# Reading the interface of a helical minibinder

A proline, flanked by a methionine and a cluster of acidic residues, marks this site on the target, a bacterial polymerase beta nucleotidyltransferase domain-containing protein. All structures here are modelled, and all binding effects are computed from them rather than measured.

Target: MEDKERVIDIEPRHEKILKEILEKYLSNKTVWAYGSRVKWTATKVSDLDLTVFGASEKQIYDAKEVFEESSLPFRVSLMAWEDMPEEFKDNIREKYVVLIP

Starting binder: MLSRRERFARRLESPEDREAYRRERREKDERFYAAYLREYRAVAARGRPSSPSERERQRRALRRYARGAREFAALLAED

Here is the predicted structure of the unmutated complex.
């Protein structure tokens, strides 16, 4: 019998909203989640930490504006992988979830 | 005018939740800033760059550090 536990600390209905925004405003871009909601150490107030591969600065800015106006109950922190410090990349590679392949 | 961070904080019901959010955000931004600074210092500490590729690595690390410093400073200025 397969285990069906969630791998990221967000409600499925919010994950659906999140993915719809990502697919619309970051079309065909890979997105990973990391941080406390992936490590299951998040509090009520924790951001959802995301990183995106190959997106332009404008795409990231526009997506952030949409997340701010959305009904999501947490703030979305979105950062380009290419701007991430190398030591953070190493930590993220140890524990992440693929939201958009 | 309220930042995105401060607008979200106001949606939180209790003063304790708002303070916890601001603290968590500040700590995260400080960690990013410190990481960029360490990255730049490590590149510089390898000695003087003796090749174009070493100079370009150092310049890239400095640009990342400067970006991180600007973002952290902007956060502090907003509240």
């Amino acid at each position: 019998m397969e285990d069906k536990e969630r791998v990221i600390d967000i409600e499925p209905r919010h994950e659906k909203i999140l993915k719809e925004i990502l697919e619309k405003y970051l079309s065909n871009k890979t997105v990973w989640a990391y941080g406390s909601r992936v490590k299951w150490t998040a509090t009520k107030v924790s951001d959802l930490d995301l990183t995106v591969f190959g997106a332009s600065e404008k795409q990231i800015y526009d997506a952030k504006e949409v997340f701010e106006e959305s009904s999501l109950p947490f703030r979305v922190s979105l950062m380009a992988w290419e701007d991430m410090p190398e030591e953070f990349k190493d930590n993220i590679r140890e524990k992440y979830v693929v939201l958009i392949p | 005018m309220l930042s995105r961070r401060e607008r979200f904080a106001r949606r939180l019901e209790s003063p304790e939740d708002r303070e916890a959010y601001r603290r968590e955000r500040r700590e995260k931004d400080e960690r990013f800033y410190a990481a960029y600074l360490r990255e730049y210092r490590a590149v510089a500490a390898r000695g003087r760059p003796s090749s174009p590729s070493e100079r370009e690595r150092q310049r890239r690390a400095l640009r990342r550090y400067a970006r991180g410093a600007r973002e952290f400073a902007a956060l502090l200025a907003e509240d």

The binder's first helix meets target Glu68, Pro73 and Arg75. Its second runs from target Val45 to that proline, Pro85, and its third reaches target Glu57 and Asp83. Each variant is made from and compared with the template, the best design so far, and only improvements carry forward. Residues belong to the binder unless assigned to the target.

## p.Tyr36Leu/p.Glu39Asp

Can you tell me if p.Tyr36Leu/p.Glu39Asp compromises binding? It doesn't; it strengthens predicted binding, and this variant becomes the template.

In helix 2, Leu36 still rests against target Pro85 but loses tyrosine's hydrogen bond to the target Asp83 backbone. Where Glu39 only grazes target Pro85 and Glu86, Asp39 fits against both and hydrogen-bonds to the latter's backbone. The shorter acid may suit this spot, though neither change is tested alone.

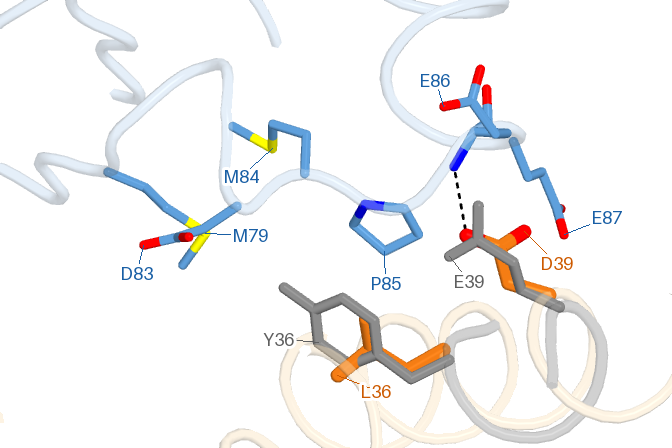
The changes p.Tyr36Leu/p.Glu39Asp near target Asp83, Pro85 and Glu86, with old side chains gray, new ones orange and target residues blue. Only one of the repeated predictions is pictured each time, with dashes for its possible hydrogen bonds; the text counts only contacts that most of the models share.

## p.Asp17Gln/p.Ala35His

Does p.Asp17Gln/p.Ala35His leave binding intact? No, it is predicted to impair it.

Both changes lie in helix 2. Neutral Gln17 loses the salt bridge to target Lys44. His35 adds contact with target Glu87, while Asp39 stops packing against target Glu86. Crowding by the larger histidine is one possible cause.

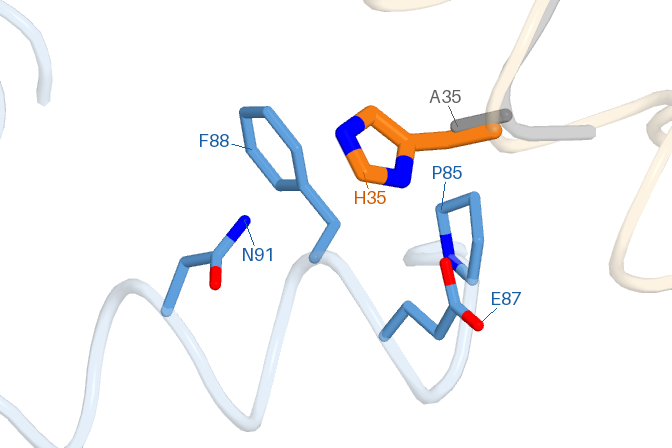
The change p.Ala35His beside target Pro85, Glu87 and Phe88.

## p.Lys28Leu/p.Asp39Leu

Suppose p.Lys28Leu/p.Asp39Leu were present. Would this be a poorer binder? Yes, a far poorer one in the model.

In helix 2, Leu28 trades salt bridges with target Asp47 and Asp49 for contact with target Phe88. Leu39 cannot hydrogen-bond to the target Glu86 backbone, which plausibly contributes to the decline. Helix 1 also loses its bridges to target Glu68.

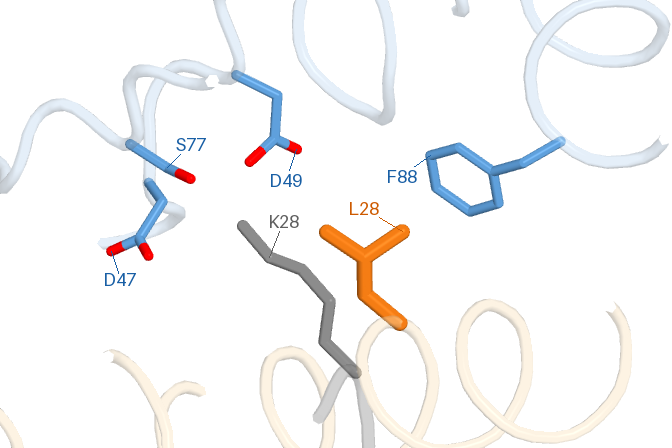
The change p.Lys28Leu with target Asp47, Asp49 and Phe88.

## p.Arg7Tyr/p.Lys28Tyr

Would p.Arg7Tyr/p.Lys28Tyr tighten or loosen the grip? Likely neither, according to the prediction.

Tyr7 in helix 1 gives up the salt bridge to target Glu68. Tyr28 loses lysine's bridges but hydrogen-bonds to target Tyr34 and leans on target Phe88, which may compensate. A charge at position 28 thus appears optional.

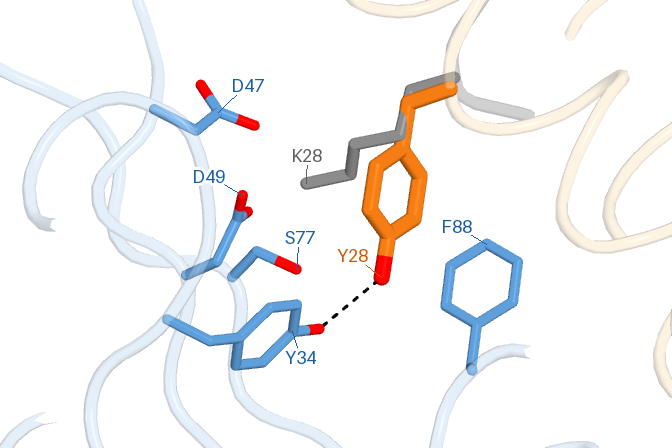
The change p.Lys28Tyr among target Tyr34, Asp47, Asp49 and Phe88.

## p.Phe32Val/p.Arg67Phe

Does p.Phe32Val/p.Arg67Phe compromise binding? Yes, predicted binding is compromised.

Phe32 in helix 2 spans target Met79, Pro85 and Phe88, whereas the smaller valine reaches only the last. In helix 3, Phe67 forfeits salt bridges to target Glu57 and Asp83. Lost hydrophobic coverage, lost charge pairing or both could be responsible.

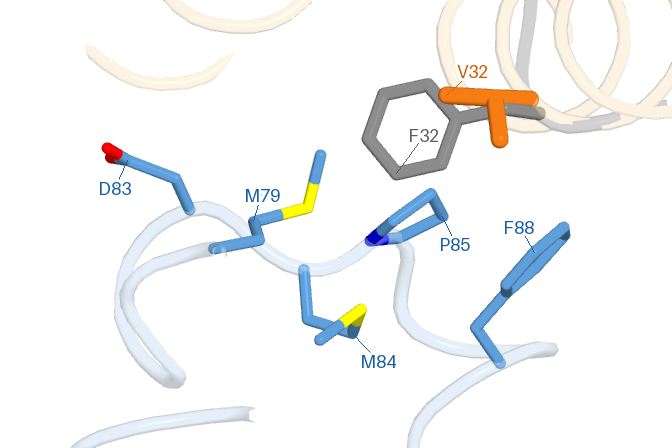
The change p.Phe32Val facing target Met79, Pro85 and Phe88.

## p.Arg5Met/p.Leu36Ile

Does p.Arg5Met/p.Leu36Ile leave binding intact? No, it severely impairs modelled binding.

In the template, Arg5 of helix 1 lies against target Arg75 despite their like charges, and Leu36 meets target Pro85. The variant cannot be placed reliably on the target, so contacts do not explain the loss.

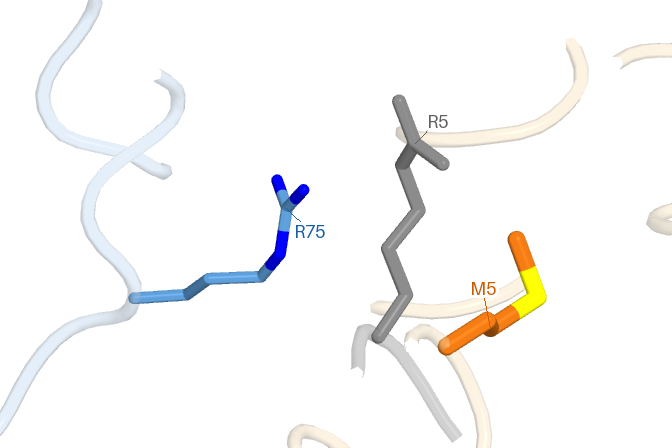
The change p.Arg5Met near target Arg75, laid onto the template's pose.

## p.Arg4Asp/p.Asp39Arg

Suppose p.Arg4Asp/p.Asp39Arg were present. Would binding be poorer? Yes, it is expected to be far poorer.

Both changes reverse a charge. The template's Arg4, in helix 1, pairs with target Glu65 and Glu68, and Asp39 sits against target Glu86. Repulsion at position 4 or a lost backbone bond at 39 might matter, but the variant's placement is too uncertain to tell.

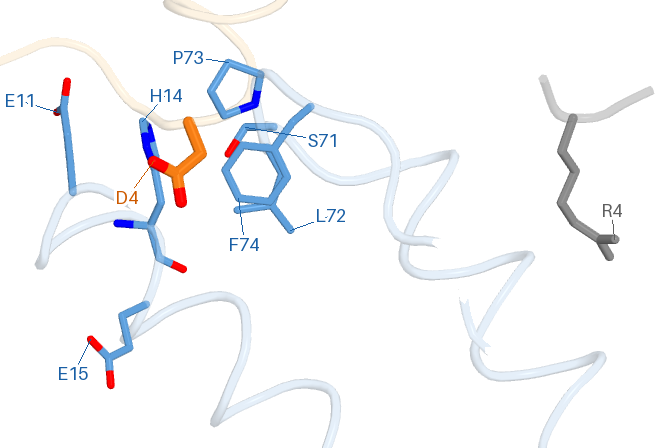
The change p.Arg4Asp laid onto the template's pose, with target Leu72, Pro73 and Phe74.

## p.Arg7Asp/p.Arg38Gln

Would p.Arg7Asp/p.Arg38Gln tighten or loosen the grip? Probably neither, in the model.

Asp7 loses the salt bridge to target Glu68, as does Arg4. Gln38 in helix 2 only brushes target Glu87, the arginine's former partner. These bridges seem to add little, as is common when water competes for charged groups.

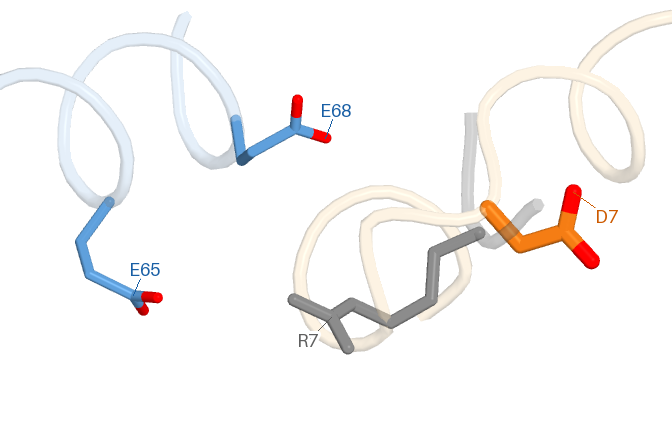
The change p.Arg7Asp near target Glu65 and Glu68.

## p.Leu36Tyr/p.Arg55Ala

Can you tell me if p.Leu36Tyr/p.Arg55Ala compromises binding? It doesn't; it greatly strengthens predicted binding. This variant, which retains Asp39, becomes the template.

The restored Tyr36 keeps contact with target Pro85 and regains the hydrogen bond to the target Asp83 backbone. Position 55 in helix 3 has no lasting target contact before or after. Tyrosine's pairing of ring and hydroxyl offers the readier explanation, although an indirect effect of Ala55 remains possible.

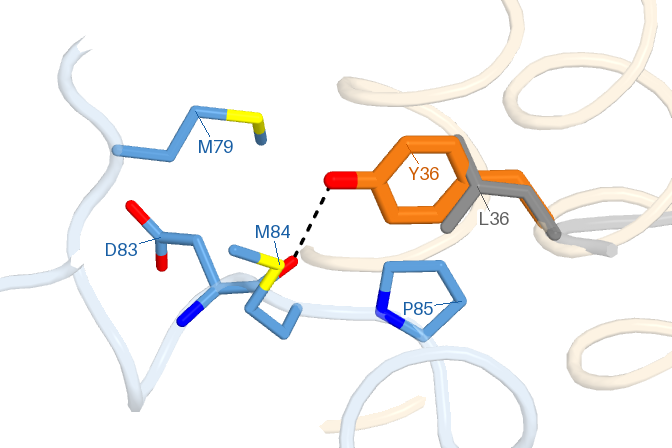
The change p.Leu36Tyr beside target Asp83, Met84 and Pro85.

## p.Arg64Lys/p.Phe72Tyr

Does p.Arg64Lys/p.Phe72Tyr leave binding intact? Yes, computed binding is essentially untouched.

In helix 3, Lys64 keeps the hydrogen bond to the target Glu82 backbone, loses the bridge to target Asp83 and approaches target Lys89. Tyr72 only skims target Met79, where phenylalanine makes fuller contact. Both positions seem to accept similar side chains.

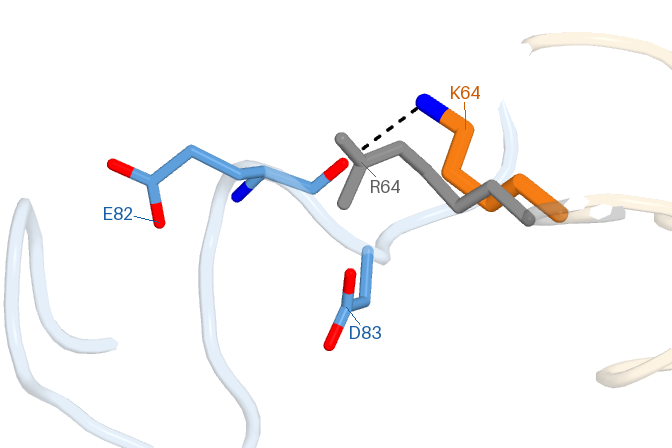
The change p.Arg64Lys with target Glu82 and Asp83.

## p.Leu12Gly/p.Tyr36Gln

Suppose p.Leu12Gly/p.Tyr36Gln were present. Would this be a poorer binder? Yes, a much poorer one is predicted.

Gly12, in a loop, loses a faint contact with target Val45. Gln36 loses the bond to the target Asp83 backbone and scarcely reaches target Pro85, and the binder shifts. Removing the ring is a likely cause, though glycine may also loosen the loop.

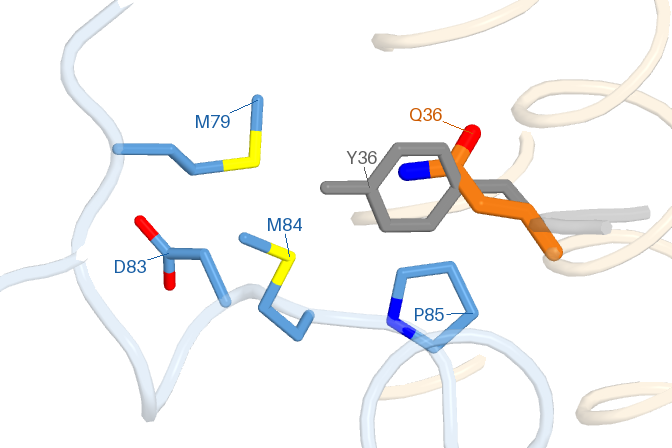
The change p.Tyr36Gln near target Asp83, Met84 and Pro85.

## p.Glu24Gln/p.Asp39His

Would p.Glu24Gln/p.Asp39His tighten or loosen the grip? It would loosen the modelled grip sharply.

Gln24 in helix 2 keeps a hydrogen bond to target Ser46 but loses that to target Thr43. His39 bonds to target Glu87 instead of the target Glu86 backbone, while Phe32 parts from target Met84 and Pro85. The new bonds may come at the expense of hydrophobic packing.

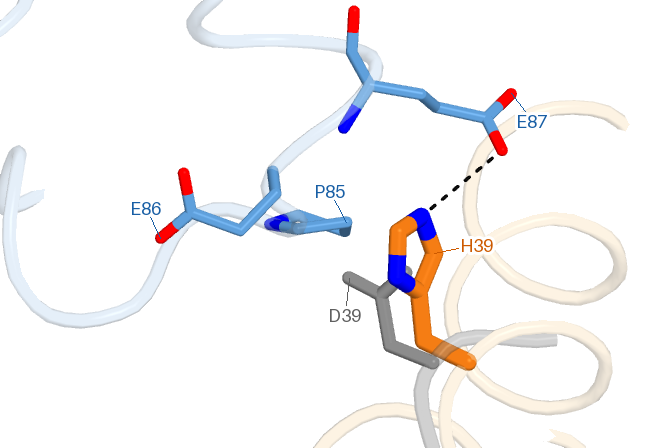
The change p.Asp39His beside target Pro85, Glu86 and Glu87.

## p.Phe32Met/p.Ser50Arg

Does p.Phe32Met/p.Ser50Arg compromise binding? Yes, predicted binding is badly compromised.

Met32 keeps most of phenylalanine's partners but loses target Met84. Salt bridges to target Asp47 and Glu57 also disappear. Loop position 50 stays clear of the target either way, which suggests, without proving, that a flexible chain cannot replace the flat ring at 32.

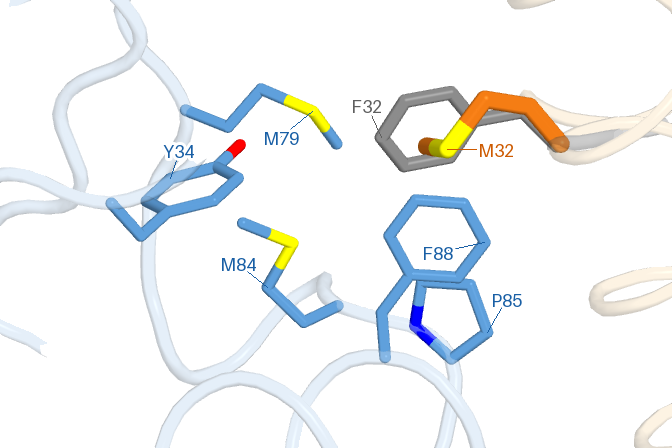
The change p.Phe32Met among target Met79, Met84, Pro85 and Phe88.

## p.Ala45Ser/p.Tyr65Leu

Does p.Ala45Ser/p.Tyr65Leu leave binding intact? Yes, it is expected to be essentially untouched.

Position 45 in helix 2 makes no stable target contact with either side chain. Leu65 in helix 3 gives up only glancing contacts with target Met84 and Glu86, so there is apparently little to lose.

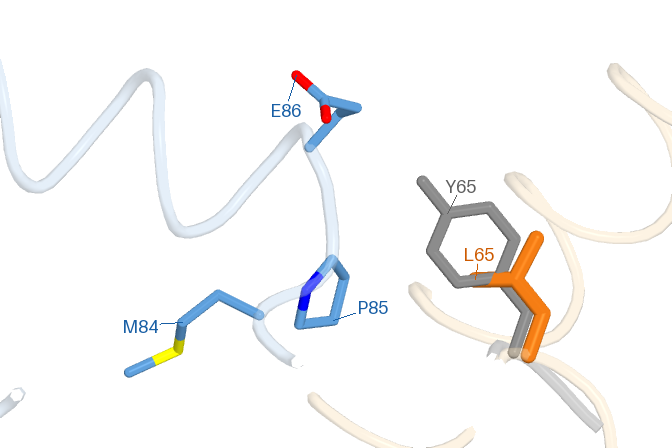
The change p.Tyr65Leu near target Met84, Pro85 and Glu86.

## p.Phe32Asp/p.Asp39Asn

Suppose p.Phe32Asp/p.Asp39Asn were present. Would this be a poorer binder? Yes, a far poorer one by prediction.

Asp32 retains only target Phe88 from the hydrophobic patch, where a small, charged group is probably ill suited. Asn39 bonds to target Glu87 in place of target Glu86, and Tyr36 loses its backbone bond. Either change could contribute.

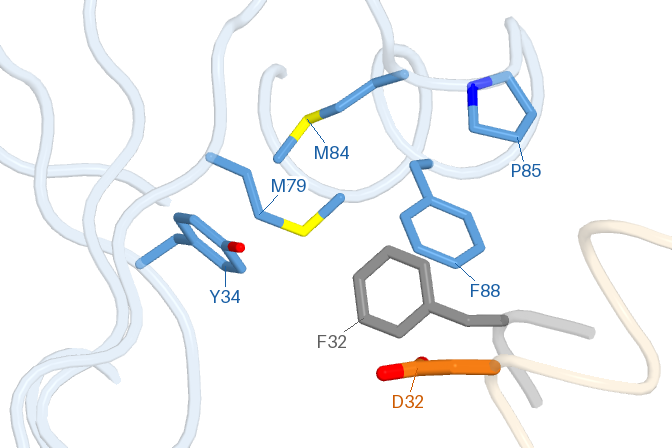
The change p.Phe32Asp facing target Met79, Met84, Pro85 and Phe88.

## p.Tyr21Phe/p.Tyr65Leu

Would p.Tyr21Phe/p.Tyr65Leu tighten or loosen the grip? Likely neither, as modelled.

Phe21 in helix 2 still covers target Val45 and also meets target Arg75, so the hydroxyl seems unnecessary here. Leu65 again sheds only marginal contacts.

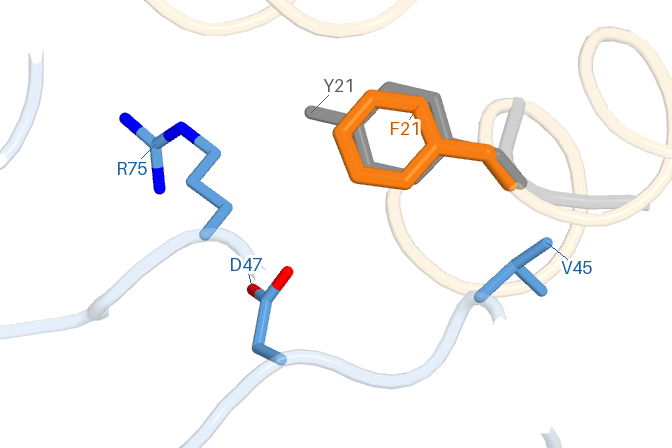
The change p.Tyr21Phe with target Val45, Asp47 and Arg75.

## p.Asp17Trp/p.Arg64Lys

Can you tell me if p.Asp17Trp/p.Arg64Lys compromises binding? No, predicted binding is intact.

Trp17 loses the salt bridge to target Lys44 but still lies against it and target Val45. Lys64 again keeps its backbone bond. This hints that His35 explains the decline with p.Asp17Gln/p.Ala35His, unless tryptophan compensates in a way glutamine cannot.

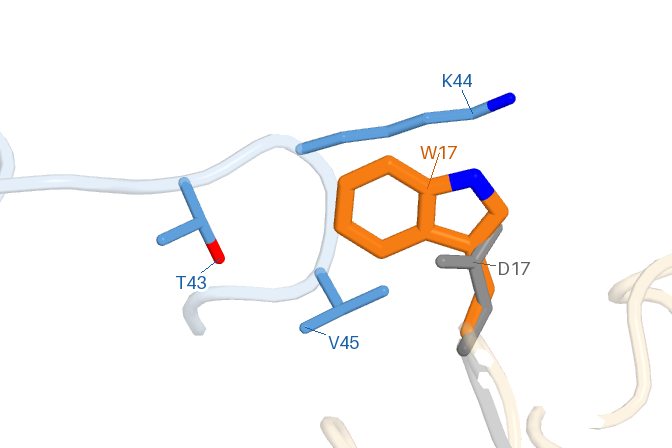
The change p.Asp17Trp beside target Thr43, Lys44 and Val45.

## p.Tyr65Leu/p.Phe72Tyr

Does p.Tyr65Leu/p.Phe72Tyr leave binding intact? Yes, computed binding is about as before.

Leu65 loses its light touch on target Met84 and Glu86, and Tyr72 eases away from target Met79. Both helix 3 positions appear peripheral.

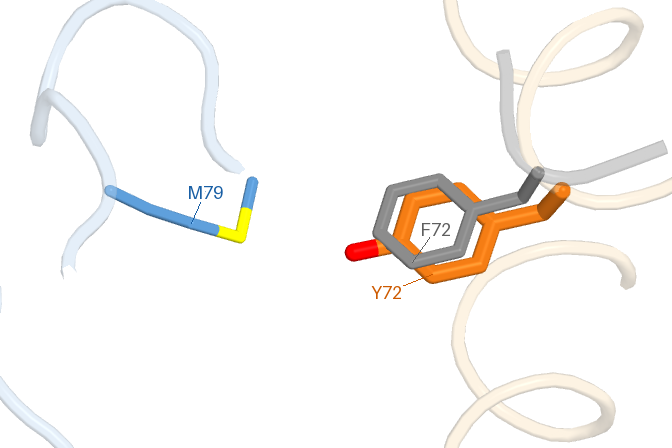
The change p.Phe72Tyr next to target Met79.

## What this target wants from a binder

The best design is the p.Leu36Tyr/p.Arg55Ala variant. It differs from the start by p.Glu39Asp/p.Arg55Ala and is predicted to bind far better, with a confidently modelled interface.

Final binder: MLSRRERFARRLESPEDREAYRRERREKDERFYAAYLRDYRAVAARGRPSSPSEAERQRRALRRYARGAREFAALLAED

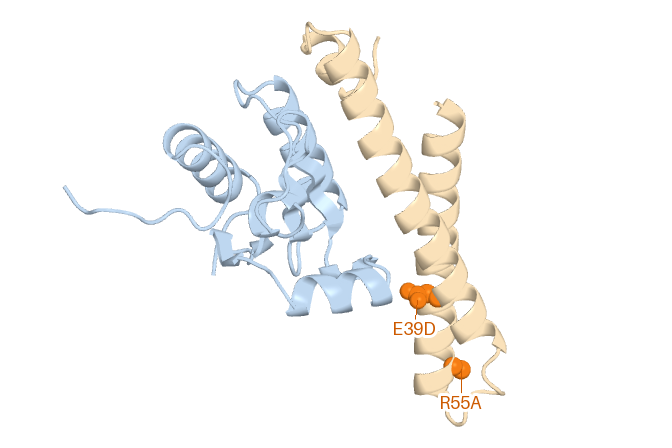
The final complex, with the target pale blue, the binder pale orange and side chains that differ from the start as orange spheres.

Because changes come in pairs, each position's role is an inference. The predictions favor a second helix fitted closely around target Pro85. Phenylalanine at 32 covers target Met79, Met84, Pro85 and Phe88. Tyrosine at 36 combines packing with a hydrogen bond to the target Asp83 backbone, and a short aspartate at 39 bonds to the target Glu86 backbone. With less certainty, they favor a small residue at 35 and arginines at 4 and 67 facing target acids.

The predictions tolerate the substitutions tried at 7, 21, 38, 45, 64, 65 and 72, along with Trp17 and Tyr28, so several salt bridges look expendable. They argue against small, flexible or charged replacements at 32, against losing the tyrosine at 36, and against any replacement at 39 that gives up the bond to the target Glu86 backbone.